# Side-chain swaps in a nanobody against a prevent-host-death protein

The target is the prevent-host-death protein from Thermotogales.

Target sequence: MKEYVEILKSVFDPIAVFIKDEEFIVVVKDERNLQQAIAELSNKINDDISLVVLSKEEYEKMSHEDLGEKIV

Starting nanobody, numbered sequentially along the chain: ELQLVESGGGLVQAGGSLTVSCAASGDTSNIYSMGWSRQAPGKERELVAEIFSDDSIYYADTVKGRFTISRDNAKNTLYLQMNSLKPEDTAMYYCAAWDKYGLHLYYAHWGQGTQVTVSG

The two are predicted to dock like this:
């Protein structure tokens, strides 16, 4: 969903966002303030969503082929 | 699957009080946060209050000092006690919850809402 992409960009300011099997995978620059980010998502999203949050370190250590389609 | 059902909305006079409730059912063992959002017609949804599994609580500035979020873990029920109600508090109030599975997976659930109308 394109509107969700813009929300995820604004809330997380991510390194990357992928979509796989109807889940958003968001790679964050750091994991501080995740509760604040979740509160901001609660403020902006009114649908059920599935979200995977990965750290930069985790992302750099894994194969990116399993993350699905890159959308950011 | 987690399901959320709100209740307790109604009509109340300005300055009055009202408590809305949200019953959680299904798999409640992985709840990371529960909260209340509200939306008036023609306006954007606003997060009102949220309580996290570590008992930290967020309140919007517009409701601080007037609203209290709480939960009863034995009943899997979230409450919002609203005091000193104003006409601008009129909105559909939605319960929301985030599940967290493991370190990385978050999933949001939403209820259908309960209407609160503040007259006067």
């Amino acid at each position: 969903m394109k509107e969700y992409v813009e929300i995820l960009k604004s809330v997380f300011d991510p390194i990357a966002v992928f979509i796989k099997d109807e889940e958003f995978i968001v790679v964050v620059k750091d994991e501080r303030n995740l509760q604040q980010a979740i509160a901001e998502l609660s403020n902006k999203i009114n649908d059920d969503i599935s979200l995977v949050v990965l750290s930069k370190e985790e992302y750099e250590k894994m194969s990116h082929e399993d993350l699905g389609e890159k959308i950011v | 699957e987690l399901q959320l059902v709100e209740s307790g909305g109604g009509l109340v006079q300005a300055g009055g009080s009202l408590t809305v409730s949200c019953a959680a059912s299904g798999d409640t063992s992985n709840i990371y946060s529960m909260g209340w959002s509200r939306q008036a017609p023609g306006k954007e949804r606003e997060l009102v209050a949220e309580i996290f599994s570590d008992d930290s609580i967020y309140y919007a500035d517009t409701v601080k000092g007037r609203f209290t979020i709480s939960r009863d873990n034995a009943k899997n029920t979230l409450y919002l006690q609203m005091n000193s109600l104003k006409p601008e508090d009129t909105a559909m109030y939605y319960c929301a919850a985030w599940d967290k599975y493991g370190l990385h997976l978050y999933y949001a659930h939403w209820g259908q809402g309960t209407q609160v109308t503040v007259s006067g």

All structures and binding effects here, however plausible, are computed predictions rather than measurements.

## Tyr106Gly

Problem: Binder Tyr106, in CDR3, rests against target Ile38, Leu51 and Val53 and shares a backbone hydrogen bond with Leu51. What does Tyr106Gly do?

Solution: The swap is predicted to be strongly deleterious, and no reliable pose emerges. Glycine probably leaves a hydrophobic patch uncovered and loosens the backbone. The starting design remains the running best.

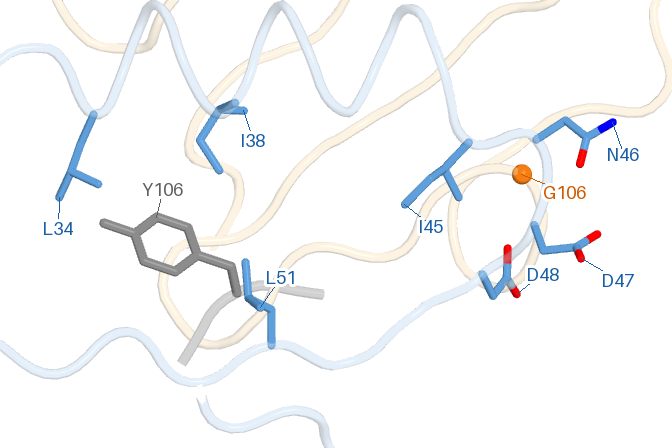
Tyr106Gly near target Leu34, Ile38 and Leu51, with the old side chain gray, the new residue orange and the target blue. Dashes in these pictures mark polar contacts in a single prediction; the text goes by what most predictions agree on, which may be fewer bonds.

## His104Ser

Problem: In CDR3, binder His104 pairs with the backbone of target Val53, touches Leu54 and hydrogen-bonds to Glu58. How does His104Ser fare?

Solution: It is predicted to be damaging. The variant cannot be placed with confidence, but serine may be too short to reach target Glu58.

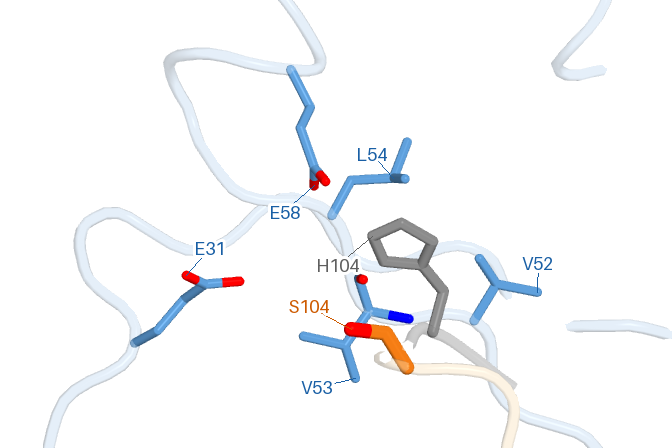
His104Ser beside target Val53, Leu54 and Glu58.

## Tyr32Leu + Asp54Ser + Leu105Gly + Tyr107Gly

Problem: Binder Tyr32 (CDR1) touches target Ile38, and Asp54 (CDR2) hydrogen-bonds to target Gln35. In CDR3, Leu105 grazes target Glu23, Leu51 and Val52, while Tyr107 lies against target Ile49 and Ser50. What follows from swapping all four?

Solution: The combination is predicted to be severely damaging, with no dependable pose. Two glycines may make CDR3 too flexible, though no single swap can be blamed.

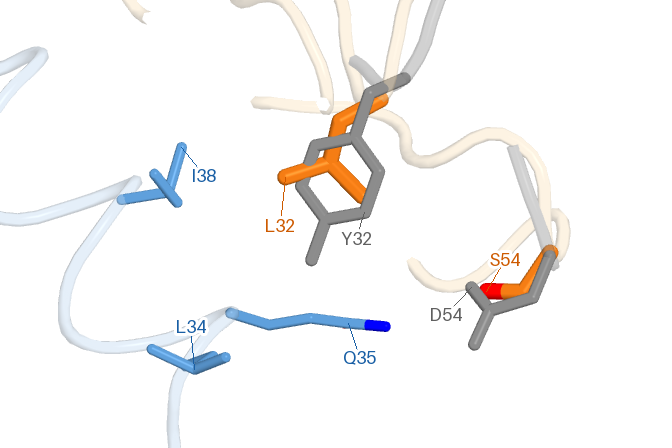
Tyr32Leu + Asp54Ser with target Leu34, Gln35 and Ile38.

## Leu103Gly + His104Arg + Leu105Met + Ala108Val

Problem: Within the binder's CDR3, Leu103 makes no lasting contact, His104 engages target Val53, Leu54 and Glu58, Leu105 skims the surface, and Ala108 pairs with the backbone of target Ile49. What do these swaps do together?

Solution: They are predicted to be beneficial, and this variant becomes the running best. Arg104 forms a salt bridge with target Glu58 and touches Val52, while Val108 packs against target Asp48 and Ile49. Both keep their backbone pairing. Gly103 and Met105 make little or no contact, and binder Trp98 now reaches target Ile45. Charge pairing and fuller packing probably help, but their shares cannot be separated.

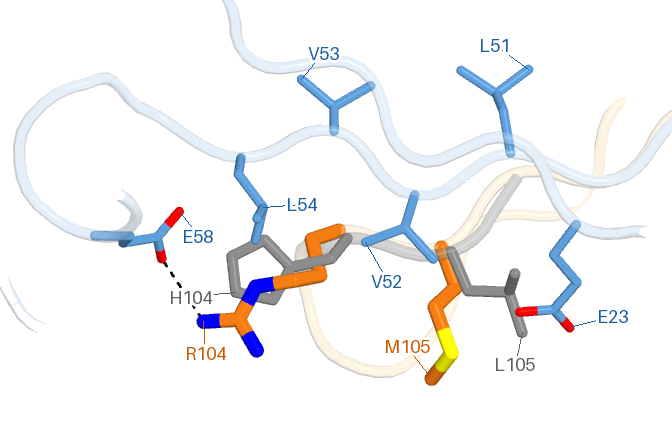
His104Arg + Leu105Met with target Leu51 through Leu54 and Glu58.

## Arg104Val

Problem: Binder Arg104 touches target Val52, pairs with the Val53 backbone and forms a salt bridge with Glu58. What happens with valine here?

Solution: A deleterious effect is predicted. Val104 keeps the first two contacts but loses the salt bridge, the likely cause. Binder Tyr106 also loses its packing against target Leu51, and binder Trp110 its hydrogen bond to target Asp47.

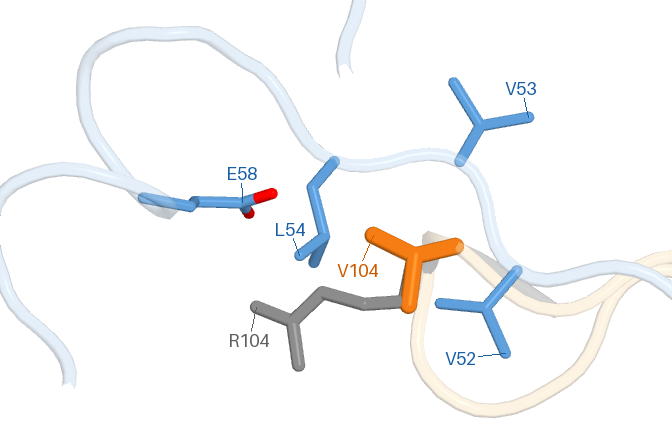
Arg104Val beside target Val52, Val53 and Glu58.

## Tyr32Ala + Arg104Asn + Tyr107His + His109Ala

Problem: Binder Tyr32 contacts target Ile38, and Arg104 pairs with target Glu58. Tyr107 lies along target Asp48 through Ser50 and hydrogen-bonds to Asp48, which binder His109 only brushes. How does this variant compare?

Solution: It is predicted to be strongly deleterious and has no trustworthy pose. Losing the salt bridge and aromatic packing together is a plausible cause.

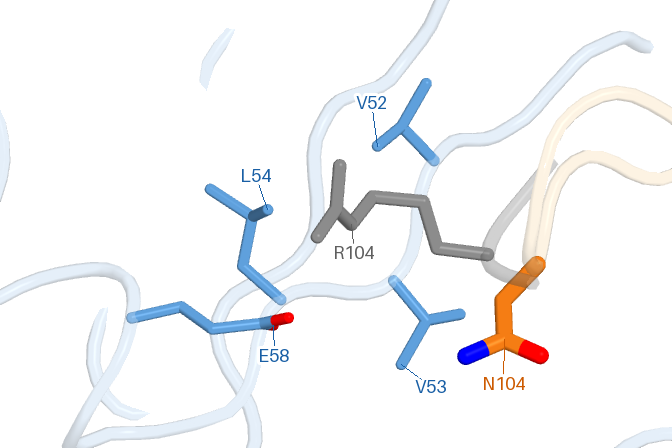
Arg104Asn near target Val52, Leu54 and Glu58.

## Arg104Lys

Problem: Binder Arg104 lies along target Val52 and Val53, its charge meeting Glu58. What does lysine change?

Solution: The swap is predicted to be neutral, and the running best keeps arginine. Lys104 retains both the backbone bond and the salt bridge. Set beside the valine result, this suggests that positive charge matters more than arginine's particular shape.

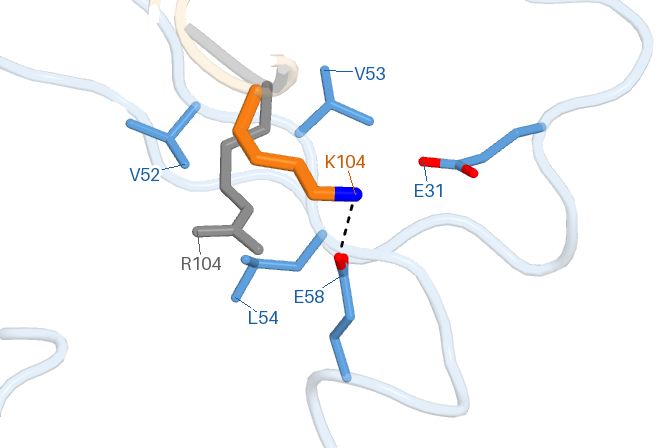
Arg104Lys with target Val52, Val53 and Glu58.

## Ser56Thr

Problem: Binder Ser56, in CDR2, hydrogen-bonds to Gln35 on a target helix. What is the effect of Ser56Thr?

Solution: Threonine is predicted to be advantageous and joins the running best. It makes only glancing contact with target Gln35 in this model, so the contacts do not explain the gain.

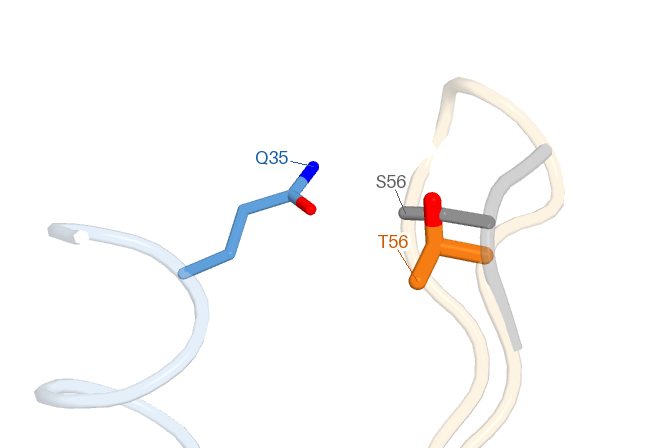
Ser56Thr next to target Gln35.

## Tyr32Asn + Thr56Ser + Arg104Lys + His109Tyr

Problem: Binder Tyr32 meets target Ile38, and Arg104 spans target Val52 through Leu54 and Glu58. Binder Thr56 and His109 graze target Gln35 and Asp48, respectively. What comes of these swaps?

Solution: The set is predicted to be severely damaging, and its placement is uncertain. Lysine alone is tolerated, so suspicion falls on the other swaps, including the return to Ser56, or on their combination.

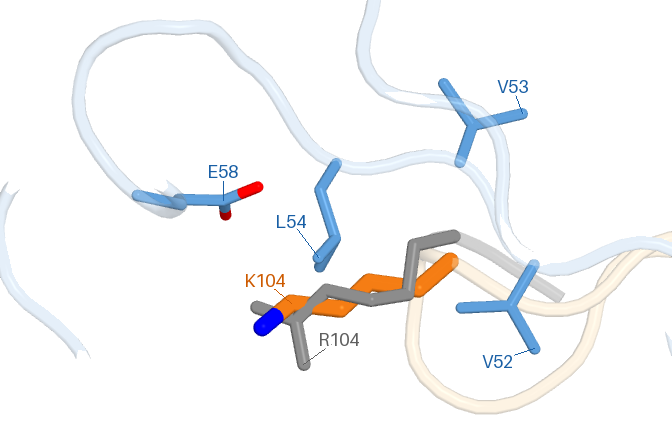
Arg104Lys alongside target Val52 through Leu54 and Glu58.

## Ser33Thr + Glu50His + Arg104His + Tyr106Leu

Problem: Binder Ser33 brushes target Ile38, Glu50 (CDR2) hydrogen-bonds to target Ser42, Arg104 pairs with target Glu58, and Tyr106 covers target Ile38, Leu51 and Val53. How does the variant fare?

Solution: A strongly deleterious effect is predicted, without a reliable pose. Polar and hydrophobic contacts may be disturbed at once, and no swap is isolated.

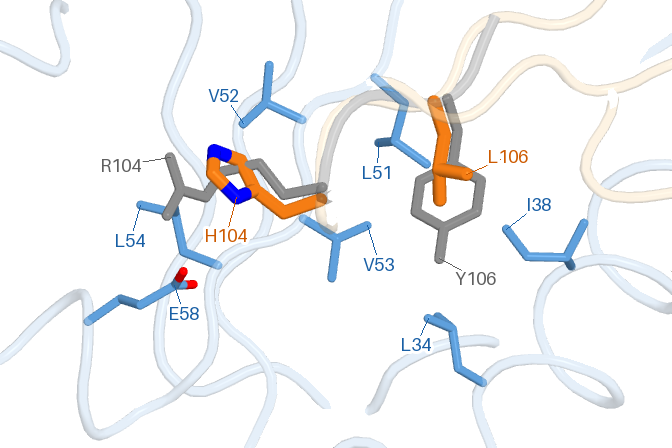
Arg104His + Tyr106Leu with target Ile38, Leu51, Val53 and Glu58.

## Tyr32Leu + Phe52Tyr + Asp54Ser + Arg104Lys

Problem: Binder Tyr32 and Phe52 lean on target Ile38, Phe52 and Asp54 contact target Gln35, and Arg104 pairs with target Glu58. What do these swaps bring?

Solution: Together they are predicted to be highly damaging, leaving the pose unresolved. Since Arg104Lys alone is neutral, the swaps facing the target helix are the likelier cause.

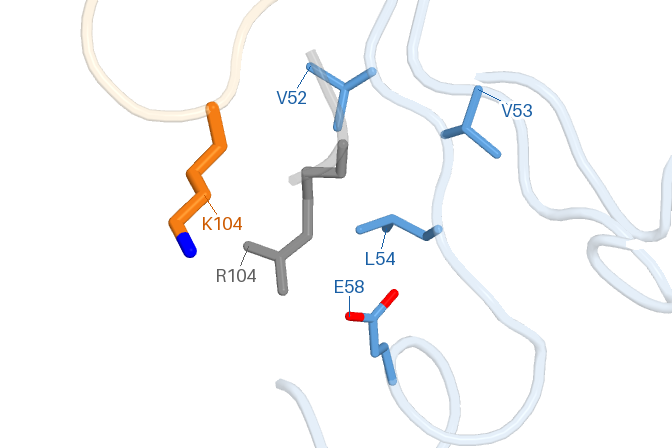
Arg104Lys near target Val52, Leu54 and Glu58.

## Tyr106Gly alongside Arg104, Val108 and Thr56

Problem: In the running best, binder Tyr106 still covers target Ile38, Leu51 and Val53. What does Tyr106Gly do in this setting?

Solution: Again it is predicted to be strongly deleterious, with no credible pose. The gains elsewhere apparently cannot replace this side chain.

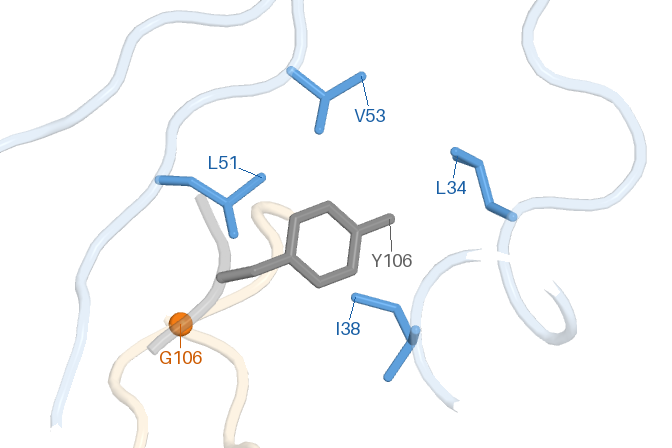
Tyr106Gly among target Leu34, Ile38, Leu51 and Val53.

## Phe52Leu

Problem: Binder Phe52, in CDR2, sits against target Gln35 and Ile38. How does leucine compare?

Solution: It is predicted to be severely damaging. No firm pose is available, but hydrophobicity alone seems insufficient: a broad, flat ring may cover the helix in a way that branched leucine cannot.

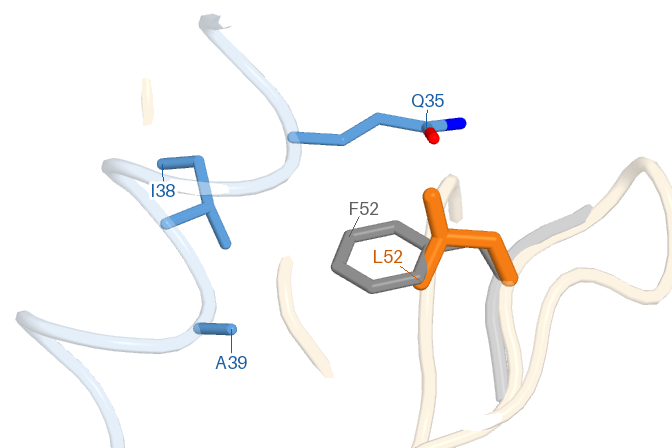
Phe52Leu beside target Gln35, Ile38 and Ala39.

## Val108Pro

Problem: Binder Val108 touches target Asp48 and Ile49 and shares a backbone hydrogen bond with Ile49. What happens with proline?

Solution: The swap is predicted to be deleterious. The binder adopts a different pose, with Pro108 against target Ile38 and Leu51. Proline lacks an amide hydrogen and restricts the backbone, which probably disrupts pairing with the target strand.

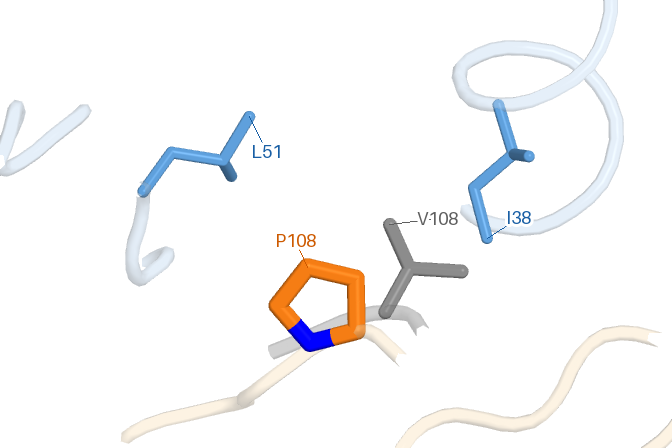
Val108Pro with target Ile38 and Leu51.

## Ser33Gly

Problem: Binder Ser33, in CDR1, makes only faint contact with target Ile38. What does Ser33Gly do?

Solution: It is predicted to be strongly damaging. Gly33 has no lasting contact, and packing is lost between binder Tyr32, Arg45 and Leu47 and target Ile38, Asn46 and Ser42, respectively, although binder Tyr106 gains target Leu34. Serine may support the shape of the binding surface while scarcely touching the target itself.

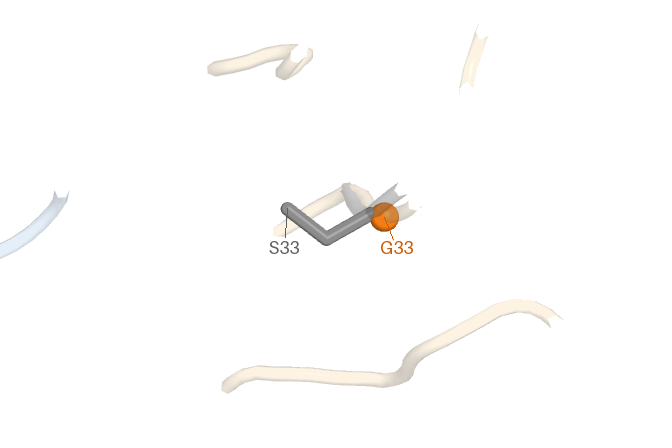
Ser33Gly, with no target residue close enough to be drawn.

## Tyr32Asn + Glu50Arg + Arg104Tyr + Val108Thr

Problem: Binder Tyr32 touches target Ile38, Glu50 hydrogen-bonds to target Ser42, Arg104 pairs with target Glu58, and Val108 meets target Asp48 and Ile49. What is the combined effect of swapping them?

Solution: The variant is predicted to be highly deleterious and cannot be placed reliably. Reversing one charge, removing another and making two packing residues more polar could all contribute.

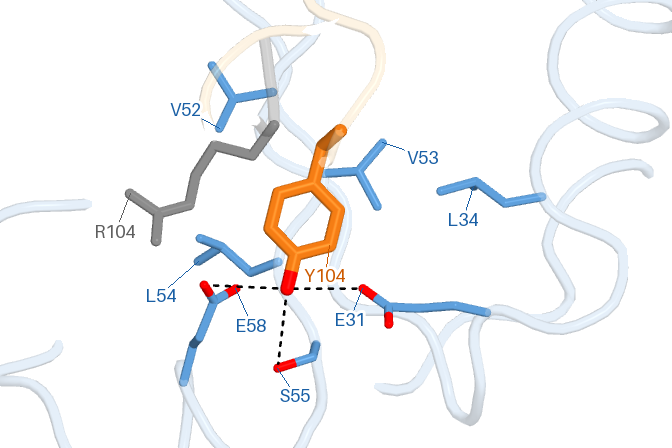
Arg104Tyr near target Val52 through Ser55 and Glu58.

## Tyr107Asn

Problem: In the running best, binder Tyr107 rests on Ser50 of the target strand. How does asparagine fare?

Solution: It is predicted to be beneficial and enters the running best. Asn107 still touches target Ser50 and adds a hydrogen bond to it. Binder Tyr106 gains target Leu34, while binder Trp110 loses target Ile45. A compact amide may suit the serine hydroxyl better than a bulky ring does.

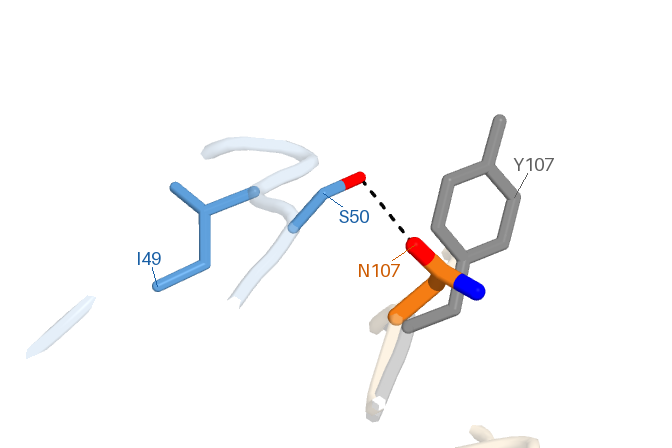
Tyr107Asn beside target Ile49 and Ser50.

## What this target wants from a binder

The overall best design carries Ser56Thr + Leu103Gly + His104Arg + Leu105Met + Tyr107Asn + Ala108Val. Together these swaps are predicted to be strongly advantageous over the start, with moderate confidence in the modelled interface.

Final sequence: ELQLVESGGGLVQAGGSLTVSCAASGDTSNIYSMGWSRQAPGKERELVAEIFSDDTIYYADTVKGRFTISRDNAKNTLYLQMNSLKPEDTAMYYCAAWDKYGGRMYNVHWGQGTQVTVSG

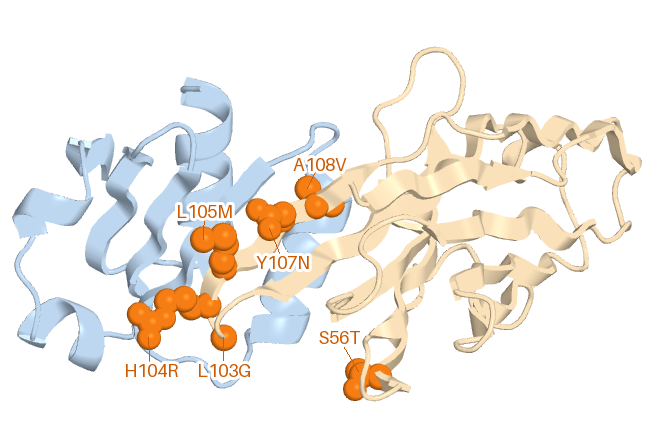
The whole final complex, with the target pale blue, the binder pale orange and side chains that differ from the start as orange spheres.

The predictions favor a CDR3 that runs along the target strand, with binder positions 104, 106 and 108 making backbone hydrogen bonds to target Val53, Leu51 and Ile49. Position 104 does best with a long, positive side chain, arginine or lysine, for target Glu58. Binder Tyr106 covers the hydrophobic patch between helix and strand, Asn107 gives target Ser50 a polar partner, and Val108 adds compact packing, though its benefit is not isolated.

Against the target helix, the predictions favor aromatic Phe52 and threonine at binder position 56, which in the final model touches and hydrogen-bonds to target Gln35. Binder Tyr32, Glu50 and Asp54 also contact this helix, but they change only in groups, so their individual worth is uncertain. Binder Trp98 and framework Leu47 and Trp110 make broad contacts that no swap tests.

The predictions disfavor glycine at binder position 33 or 106, leucine at 52, proline at 108, and short, uncharged side chains at 104.